Swapping side chains on a nanobody against a bacterial mRNA interferase

The target was a bacterial mRNA interferase: MQCRRGEIWLVNLDPTIGAEIRKTRPAVIVSSDAIGKLPIRLIAPITDWKPYFSGNLWHIQIEPNRINGLSKVSAIDTLQIRGIDTKRLVRKLGKVSDELMRKTTQAIALVIDYEEERGR

The starting nanobody, numbered sequentially along its chain, was: QVQLQESGGGLVQAGGSLRLSCAASGRIRRNYVMGWFRQAPGKEREFVAAISLFLGNTYDADSVKGRFAISRDNAKNTVYLQMNSLKPEDTAVYYCAAGKILRLDSPLSSVDYWGQGTQVTVSS

Backbone model:
Amino acid sequence: MQCRRGEIWLVNLDPTIGAEIRKTRPAVIVSSDAIGKLPIRLIAPITDWKPYFSGNLWHIQIEPNRINGLSKVSAIDTLQIRGIDTKRLVRKLGKVSDELMRKTTQAIALVIDYEEERGR
Amino acid sequence: QVQLQESGGGLVQAGGSLRLSCAASGRIRRNYVMGWFRQAPGKEREFVAAISLFLGNTYDADSVKGRFAISRDNAKNTVYLQMNSLKPEDTAVYYCAAGKILRLDSPLSSVDYWGQGTQVTVSS
């Protein structure tokens, strides 16, 4: 079974410690497909949207639709990105739009303090 | 060393519009957020709007949402605050700011550079 970047899967996130997002939840695959056959992927978990998330640059709002398979307004949490074994993948729910993937990627870059030199 | 210089403040009637500019002298890193804060006499400085220089994402405080819009010049060293439907409550000194900010609800602890401020006065 092969997952691809931009797909939303139901993922078993347990066990966890502390403030780590837990349970079986939707998550978006954010790692490059160039990883290939390795059984590891980077994911960003998806949780319910809360109003105060609008002040957090790492929370990306996603509206539910037929293509992404979500049932309610949700948040992609790029602060809680993690590596998971593909055995944690339960089933595919859908995929995010290319535009939302670009925003998600940019938020990840901000969270990890990536800096690109201008004029290079 | 970066210096921020605001311009575009002034006196305007309620319902009117103003456009503030913030020009940066020197290089601001792309992983920085630039934004606007305001301070009325006797009140604490409050967040107004921000734009990520790298992401292009913007965020507006609830009190100005739908009325103000932050944007960035293609030249990359200037940000703007378009203020429409101005109210007397918007009267304040408006400050440009820049820093590595991930949470907009606590921006003062993350700001590396402040401008000197520009006065906006909205008369009824």
């Amino acid at each position: 079974m092969q997952c691809r970047r931009g797909e939303i899967w139901l993922v078993n996130l347990d066990p966890t410690i502390g403030a780590e997002i837990r349970k079986t939840r939707p998550a978006v695959i954010v790692s490059s497909d160039a990883i290939g056959k390795l059984p590891i992927r980077l994911i960003a978990p998806i949780t319910d949207w809360k109003p105060y998330f609008s002040g957090n640059l790492w929370h990306i709002q996603i509206e539910p639709n037929r293509i992404n398979g979500l049932s309610k307004v949700s948040a992609i949490d790029t602060l809680q990105i993690r590596g998971i074994d593909t055995k944690r993948l339960v089933r595919k729910l859908g995929k995010v739009s290319d535009e939302l993937m670009r925003k998600t990627t940019q938020a990840i870059a901000l969270v990890i303090d990536y800096e690109e030199e201008r004029g290079r | 060393q970066v210096q921020l210089q605001e311009s575009g403040g002034g006196l305007v009637q309620a319902g009117g519009s103003l456009r503030l500019s913030c020009a940066a002298s020197g290089r601001i890193r792309r992983n920085y957020v630039m934004g606007w804060f305001r301070q009325a006499p006797g009140k604490e400085r409050e967040f107004v709007a921000a734009i990520s220089l790298f992401l292009g994402n913007t965020y507006d405080a609830d009190s100005v949402k739908g009325r103000f819009a932050i944007s960035r010049d293609n030249a990359k060293n200037t940000v703007y605050l378009q203020m429409n439907s101005l109210k007397p409550e918007d009267t304040a000194v408006y400050y440009c700011a820049a820093g590595k900010i991930l949470r907009l609800d606590s921006p003062l602890s993350s700001v590396d550079y402040w401008g000197q401020g520009t006065q906006v006065t909205v008369s009824s």

All the structures and effects described here are model predictions, and none has been tested in an experiment.

With S106L in the binder's CDR3, predicted affinity for the target rose. Neither serine nor leucine held a steady contact there, but the pose shifted. Binder S52 came to rest on target L57, and binder F54 left target Y114 and picked up Q106 and L110 on a target helix. The benefit may have come from this reseating, and the variant became the running best.

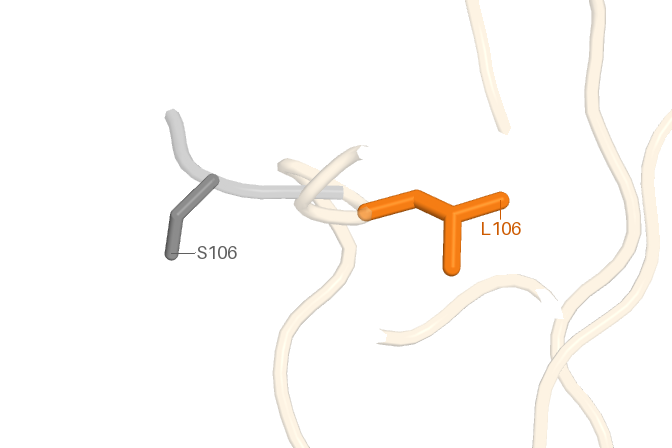
S106L with the old binder overlaid on the new pose, old side chain gray and new one orange; target residues, blue in these close-ups, are too distant to appear. In every panel, a dashed line is a polar contact in that particular model; the text goes by what most predictions agree on, which may be fewer bonds.

The predicted effect of L55M, in CDR2, was beneficial. Leucine had packed against target L57, Q106 and L110. Methionine kept those partners and also reached K103 and A107 on the same helix. Its longer, more flexible, nonpolar side chain probably fitted this surface more fully, and the swap was kept.

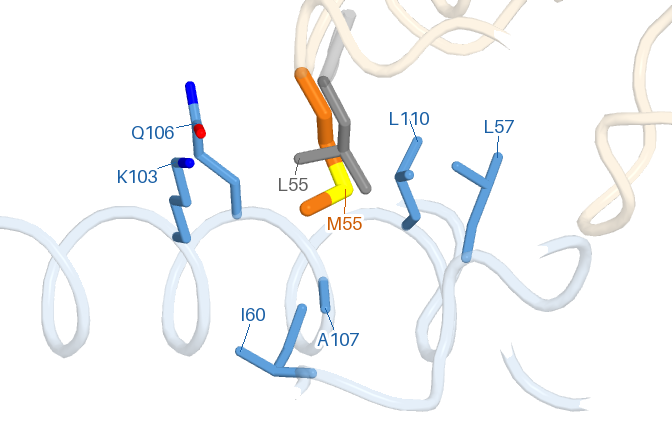
L55M with target L57, I60, K103, Q106, A107 and L110.

When L104P was made in CDR3, binding was predicted to be far poorer. The leucine had lain against target L57 while its backbone hydrogen-bonded to that of target G55. With proline, no reliable binding pose emerged. Proline both removes the leucine side chain and constrains the backbone, and either change could have mattered. The swap was dropped.

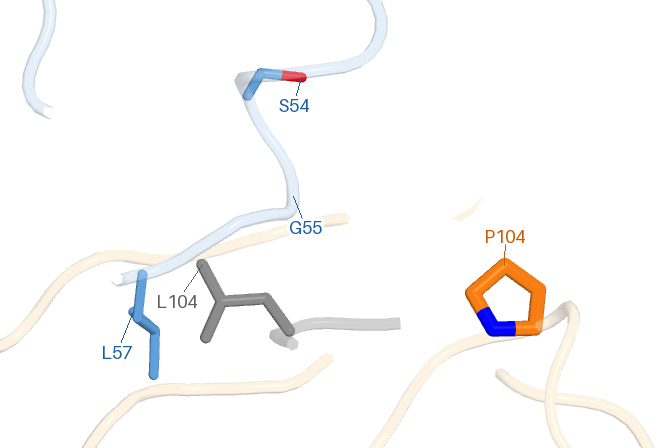
L104P overlaid on the earlier pose, with target S54, G55 and L57.

Carrying L102I, the binder formed a weaker modelled interaction than the running best, which stayed in place. Like leucine, isoleucine at this CDR3 position made a backbone hydrogen bond to target L57 and packed against target W58 and L110. Elsewhere, binder K100 lost a salt bridge to target E115. Isoleucine branches closer to the backbone and may have fitted less comfortably, though the contacts gave no clear explanation.

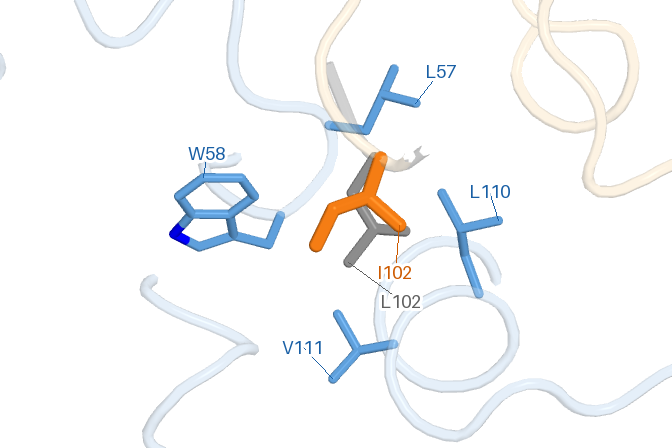
L102I with target L57, W58, L110 and V111.

Incorporating N57S in CDR2 left predicted affinity about the same. The binder's asparagine had rested on target L57, which the smaller serine only grazed, so that packing seemed to count for little. The bridge from binder K100 to target E115 vanished here too, without evident cost. The running best kept its asparagine.

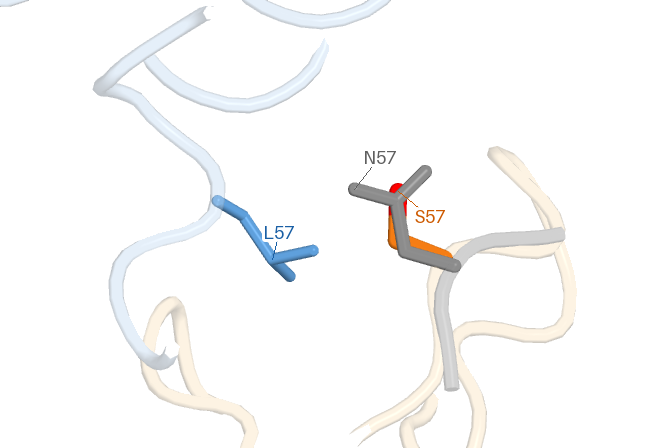
N57S with target L57.

Once S52D was introduced into CDR2, binding was expected to weaken. Aspartate still touched target L57 as serine had, but binder M55 lost target L110 and binder N57 lost target L57. The K100 bridge to target E115 also went, and binder R30 moved near the similarly charged target R118. A carboxylate is costly to shield from water beside a leucine, which may have unsettled the loop. It was not kept.

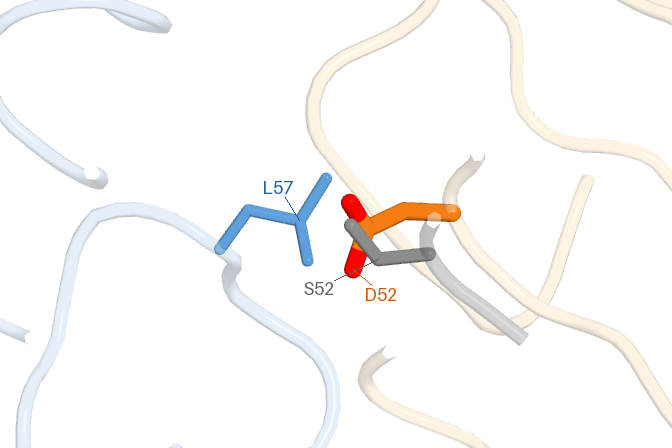
S52D with target L57.

With I101S in CDR3, computed affinity increased. Isoleucine and serine each only brushed target L57, so the contacts did not account for the gain. Binder K100 again let go of target E115, a loss that had now accompanied better, worse and unchanged results and so looked like a poor guide. This variant became the running best.

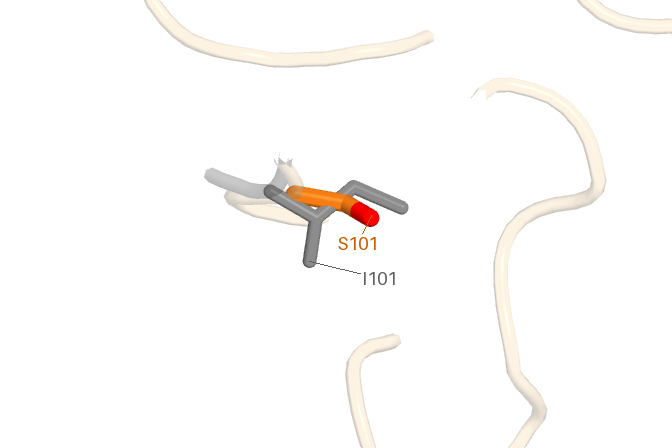
I101S, with no target residue near enough to show.

The predicted effect of R30N+M55N+N57V was detrimental. In CDR1, asparagine 30 grazed target E115 where arginine had made no steady contact, and binder R29 stopped packing on that glutamate. In CDR2, asparagine 55 kept target Q106 but gave up methionine's contacts with L57, A107 and L110, while valine 57 hardly reached target L57. Lost nonpolar packing at binder position 55 was a plausible cause, although the swaps were not tested separately. All were discarded.

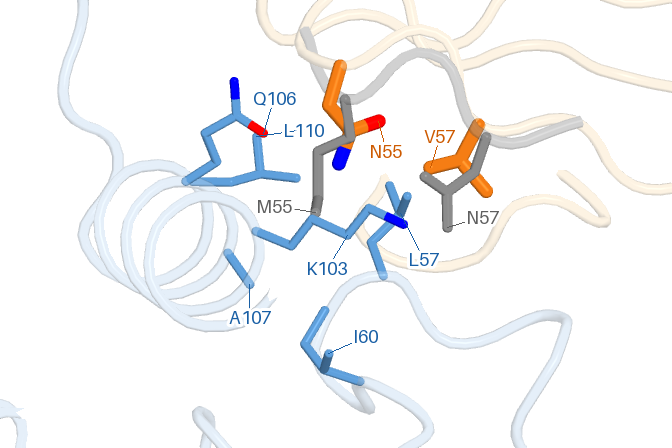
M55N+N57V with target L57, I60, K103, Q106, A107 and L110.

When F54L+D105I+P107K was made, binding was predicted to be better. In CDR2, phenylalanine had packed on target Q106, A109 and L110. Leucine gave up A109, kept the others and added a hydrogen bond to Q106 involving the backbone. CDR3 positions 105 and 107 had no lasting target contact before or after. The smaller leucine may have settled better against the helix, but the credit belonged to the set, which was carried forward whole.

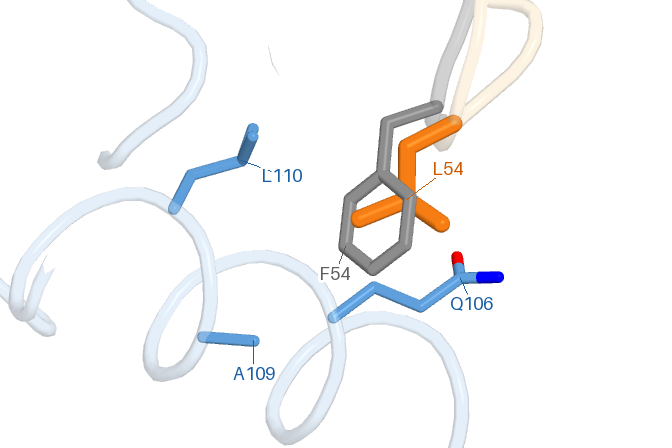
F54L with target Q106, A109 and L110.

Carrying L108E, the binder roughly matched the running best in modelled binding. Neither residue at this CDR3 position engaged the target steadily, which may be why a new charge was tolerated. Binder R27 picked up packing against target E117 to no clear benefit, and the swap was left behind.

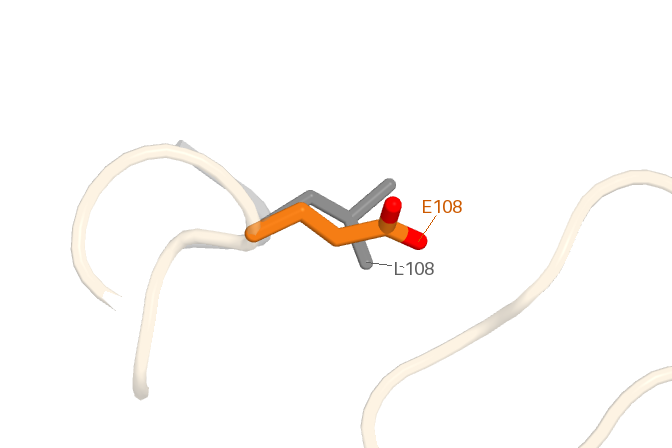
L108E, with no target residue near enough to show.

Incorporating R29K+S52L+L102E sharply reduced predicted affinity, and the set was dropped. No trustworthy pose remained. Previously, binder R29 had formed a salt bridge with target E115, S52 had touched target L57, and L102 had paired with the backbone of L57 while packing on target W58 and L110. A glutamate facing those nonpolar side chains was an obvious suspect, but the bulkier residue at 52 or the lysine at 29 could have contributed.

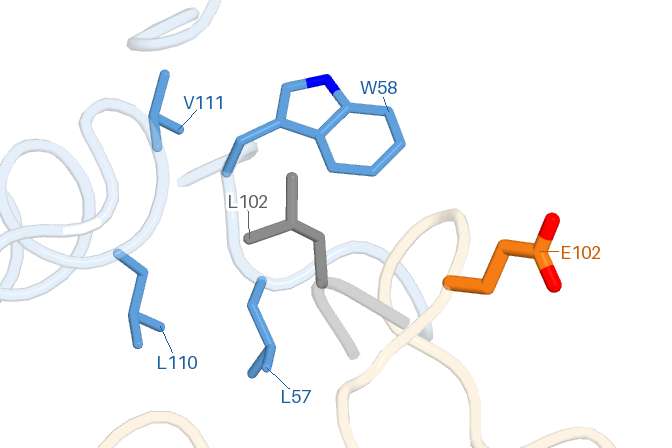
L102E overlaid on the earlier pose, with target L57, W58, L110 and V111.

After S110D was introduced into CDR3, binding was expected to stay about the same. Neither serine nor aspartate had a steady partner on the target, so the charge probably faced water. Binder N31 gained a hydrogen bond to target E115, but the running best did not change.

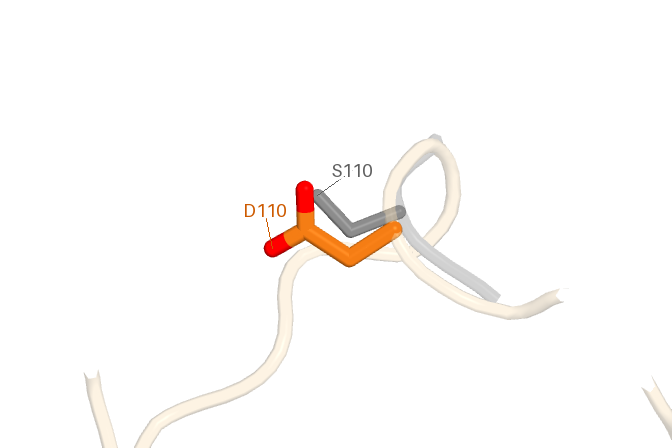
S110D, with no target residue near enough to show.

With L104K, predicted affinity fell steeply, and the swap was rejected. The design had no dependable pose in place of the one where leucine packed on target L57 and bonded to the backbone of target G55. Lysine can make the same backbone hydrogen bonds as leucine, so this result pointed to the side chain itself. A branched, nonpolar group apparently suited the spot beside target L57 much better.

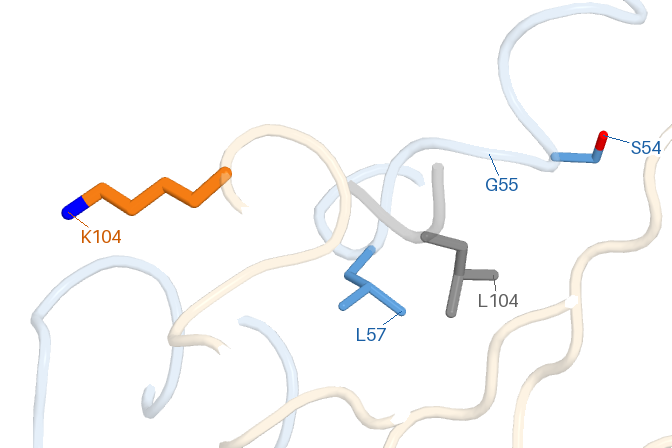
L104K overlaid on the earlier pose, with target S54, G55 and L57.

The predicted effect of R27Y+L54K+Y59W was strongly detrimental, and none of it was kept. In the running best, binder R27 lay against target R118 despite their like charges, L54 sat on target Q106 and L110, and Y59 rested on target G55. The variant could not be placed with any certainty. Lysine may have spoiled the nonpolar contact with the helix, or tryptophan may have crowded the target loop, but this round could not separate the causes.

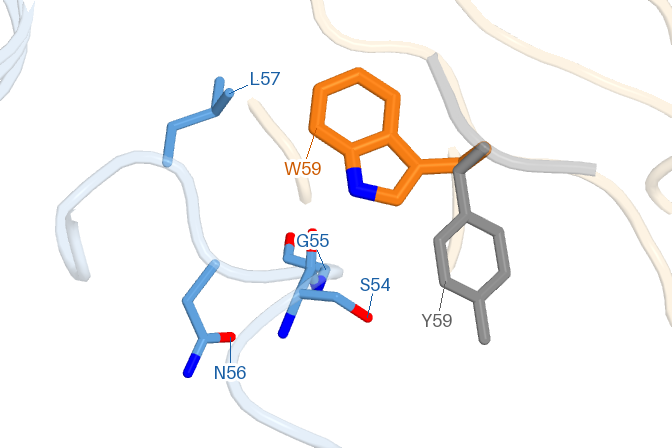
Y59W overlaid on the earlier pose, with target S54, G55, N56 and L57.

When I28W+R29K+L104M was made, binding was predicted to be far poorer, and the running best stood. Binder I28 had only skimmed target R118, R29 had paired with target E115, and L104 had held target G55 and L57. No convincing pose survived. If position 104 was responsible, it needed leucine's shape as well as a nonpolar side chain, but the accompanying CDR1 swaps left that open.

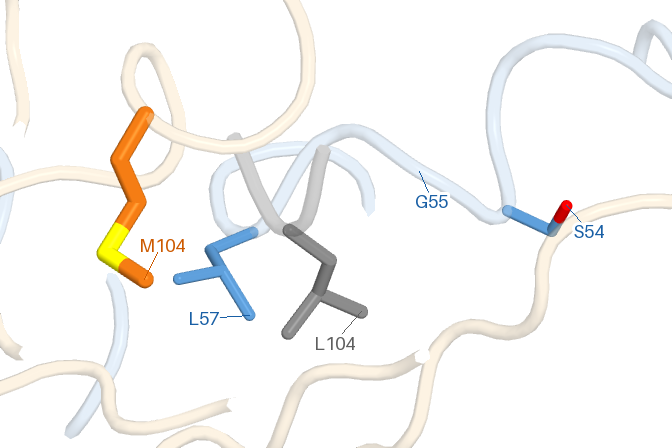
L104M overlaid on the earlier pose, with target S54, G55 and L57.

Carrying N31L in CDR1, the binder formed a much weaker modelled interaction than the running best. Asparagine had lightly touched target L110, D113 and E115, while leucine made no steady contact. Binder R30 gained a salt bridge to target D113, and binder Y32 reached target L110. However, CDR2 loosened: L54 lost its packing on target Q106, M55 its hydrogen bond to target K103, and N57 its contact with target L57. A small polar residue near the acidic patch may have helped seat the whole binder, and the asparagine stayed.

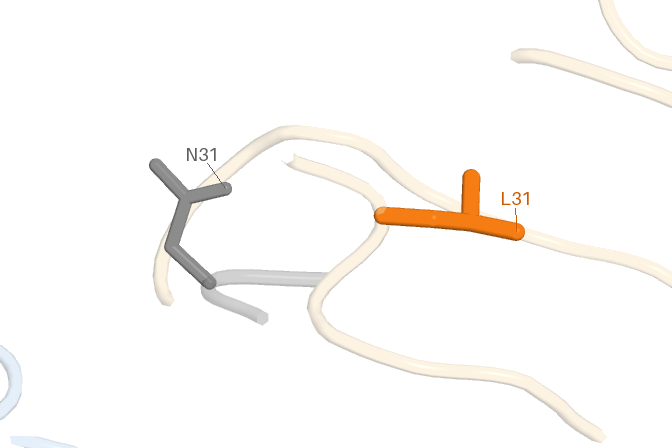
N31L with the old binder overlaid on the new pose and no target residue near enough to show.

Incorporating L104Q greatly reduced predicted affinity, so it too was set aside. Leucine's contacts with target G55 and L57 again gave way to an uncertain pose. Glutamine is uncharged and similar in size to leucine, so charge alone could not explain the sensitivity of this position. The likelier requirement was leucine's particular nonpolar fit.

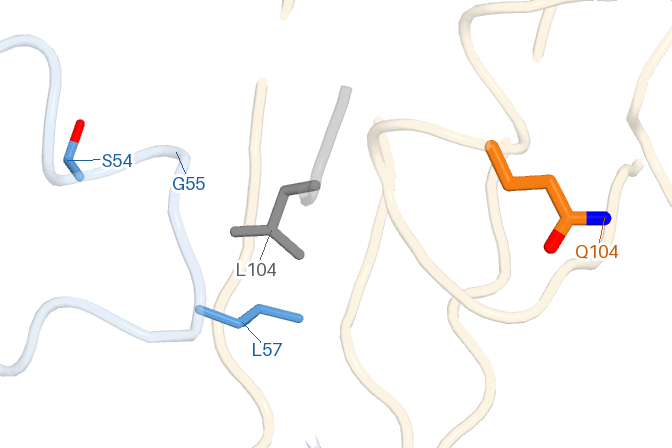
L104Q overlaid on the earlier pose, with target S54, G55 and L57.

When R29G was introduced into CDR1, binding was expected to stay about the same. Glycine lost the arginine's packing and salt bridge with target E115, while binder N31 gained packing on target L110 and a hydrogen bond to the backbone of target Y114. Either the bridge was worth little, as is common for charge pairs exposed to water, or the new contacts compensated. The running best kept its arginine.

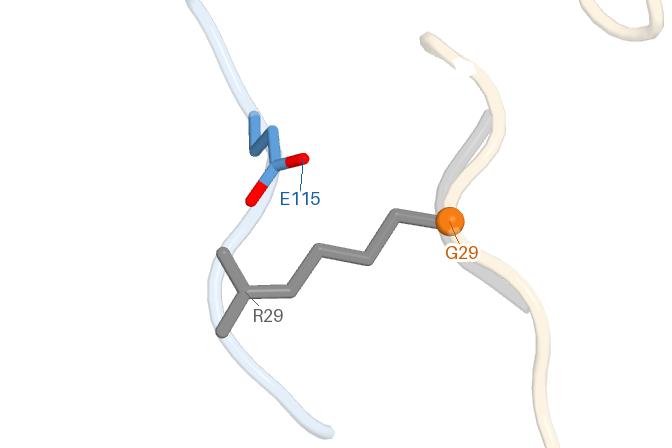
R29G with target E115.

The best design overall carried F54L+L55M+I101S+D105I+S106L+P107K. It was predicted to bind far better than the start, with a confidently modelled interface.

Its sequence was: QVQLQESGGGLVQAGGSLRLSCAASGRIRRNYVMGWFRQAPGKEREFVAAISLLMGNTYDADSVKGRFAISRDNAKNTVYLQMNSLKPEDTAVYYCAAGKSLRLILKLSSVDYWGQGTQVTVSS

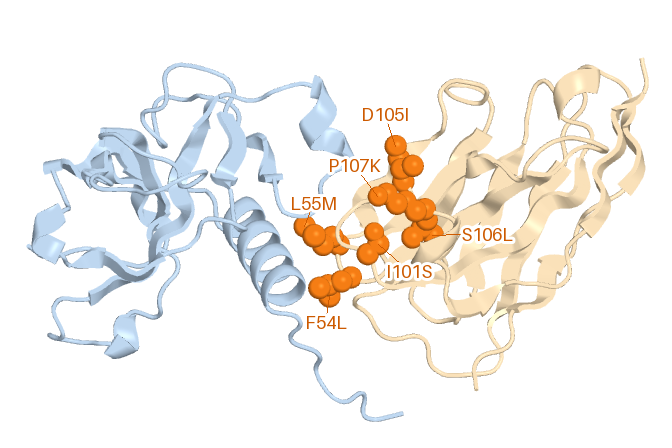
The final complex, with the target pale blue, the binder pale orange and side chains that differ from the start as orange spheres.

Against this target, the predictions favored a binder that gripped both the loop from G55 to W58 and the helix bearing K103, Q106, A107 and L110. In the binder's CDR3, L102 and L104 paired their backbones with the target loop and packed against nonpolar side chains, while R103 between them lay on target W58 and hydrogen-bonded to target N56. Leucine was preferred at both 102 and 104, even over isoleucine at 102. In CDR2, the predictions favored methionine at 55 to span the target's loop and helix, a nonpolar residue such as leucine at 54, and a small, uncharged serine at 52. In CDR1, they favored keeping the polar N31, light as its contacts were.

The changes to avoid, on these predictions, were proline or polar residues at binder position 104, aspartate at 52, leucine at 31 and, less certainly, polar or charged residues at 54, 55 and 102. Salt bridges to target E115 appeared dispensable, and binder positions 108 and 110 tolerated acidic side chains. Leucine at 106 and serine at 101 were favored despite little or no contact, so residues outside the interface proper were worth exploring too.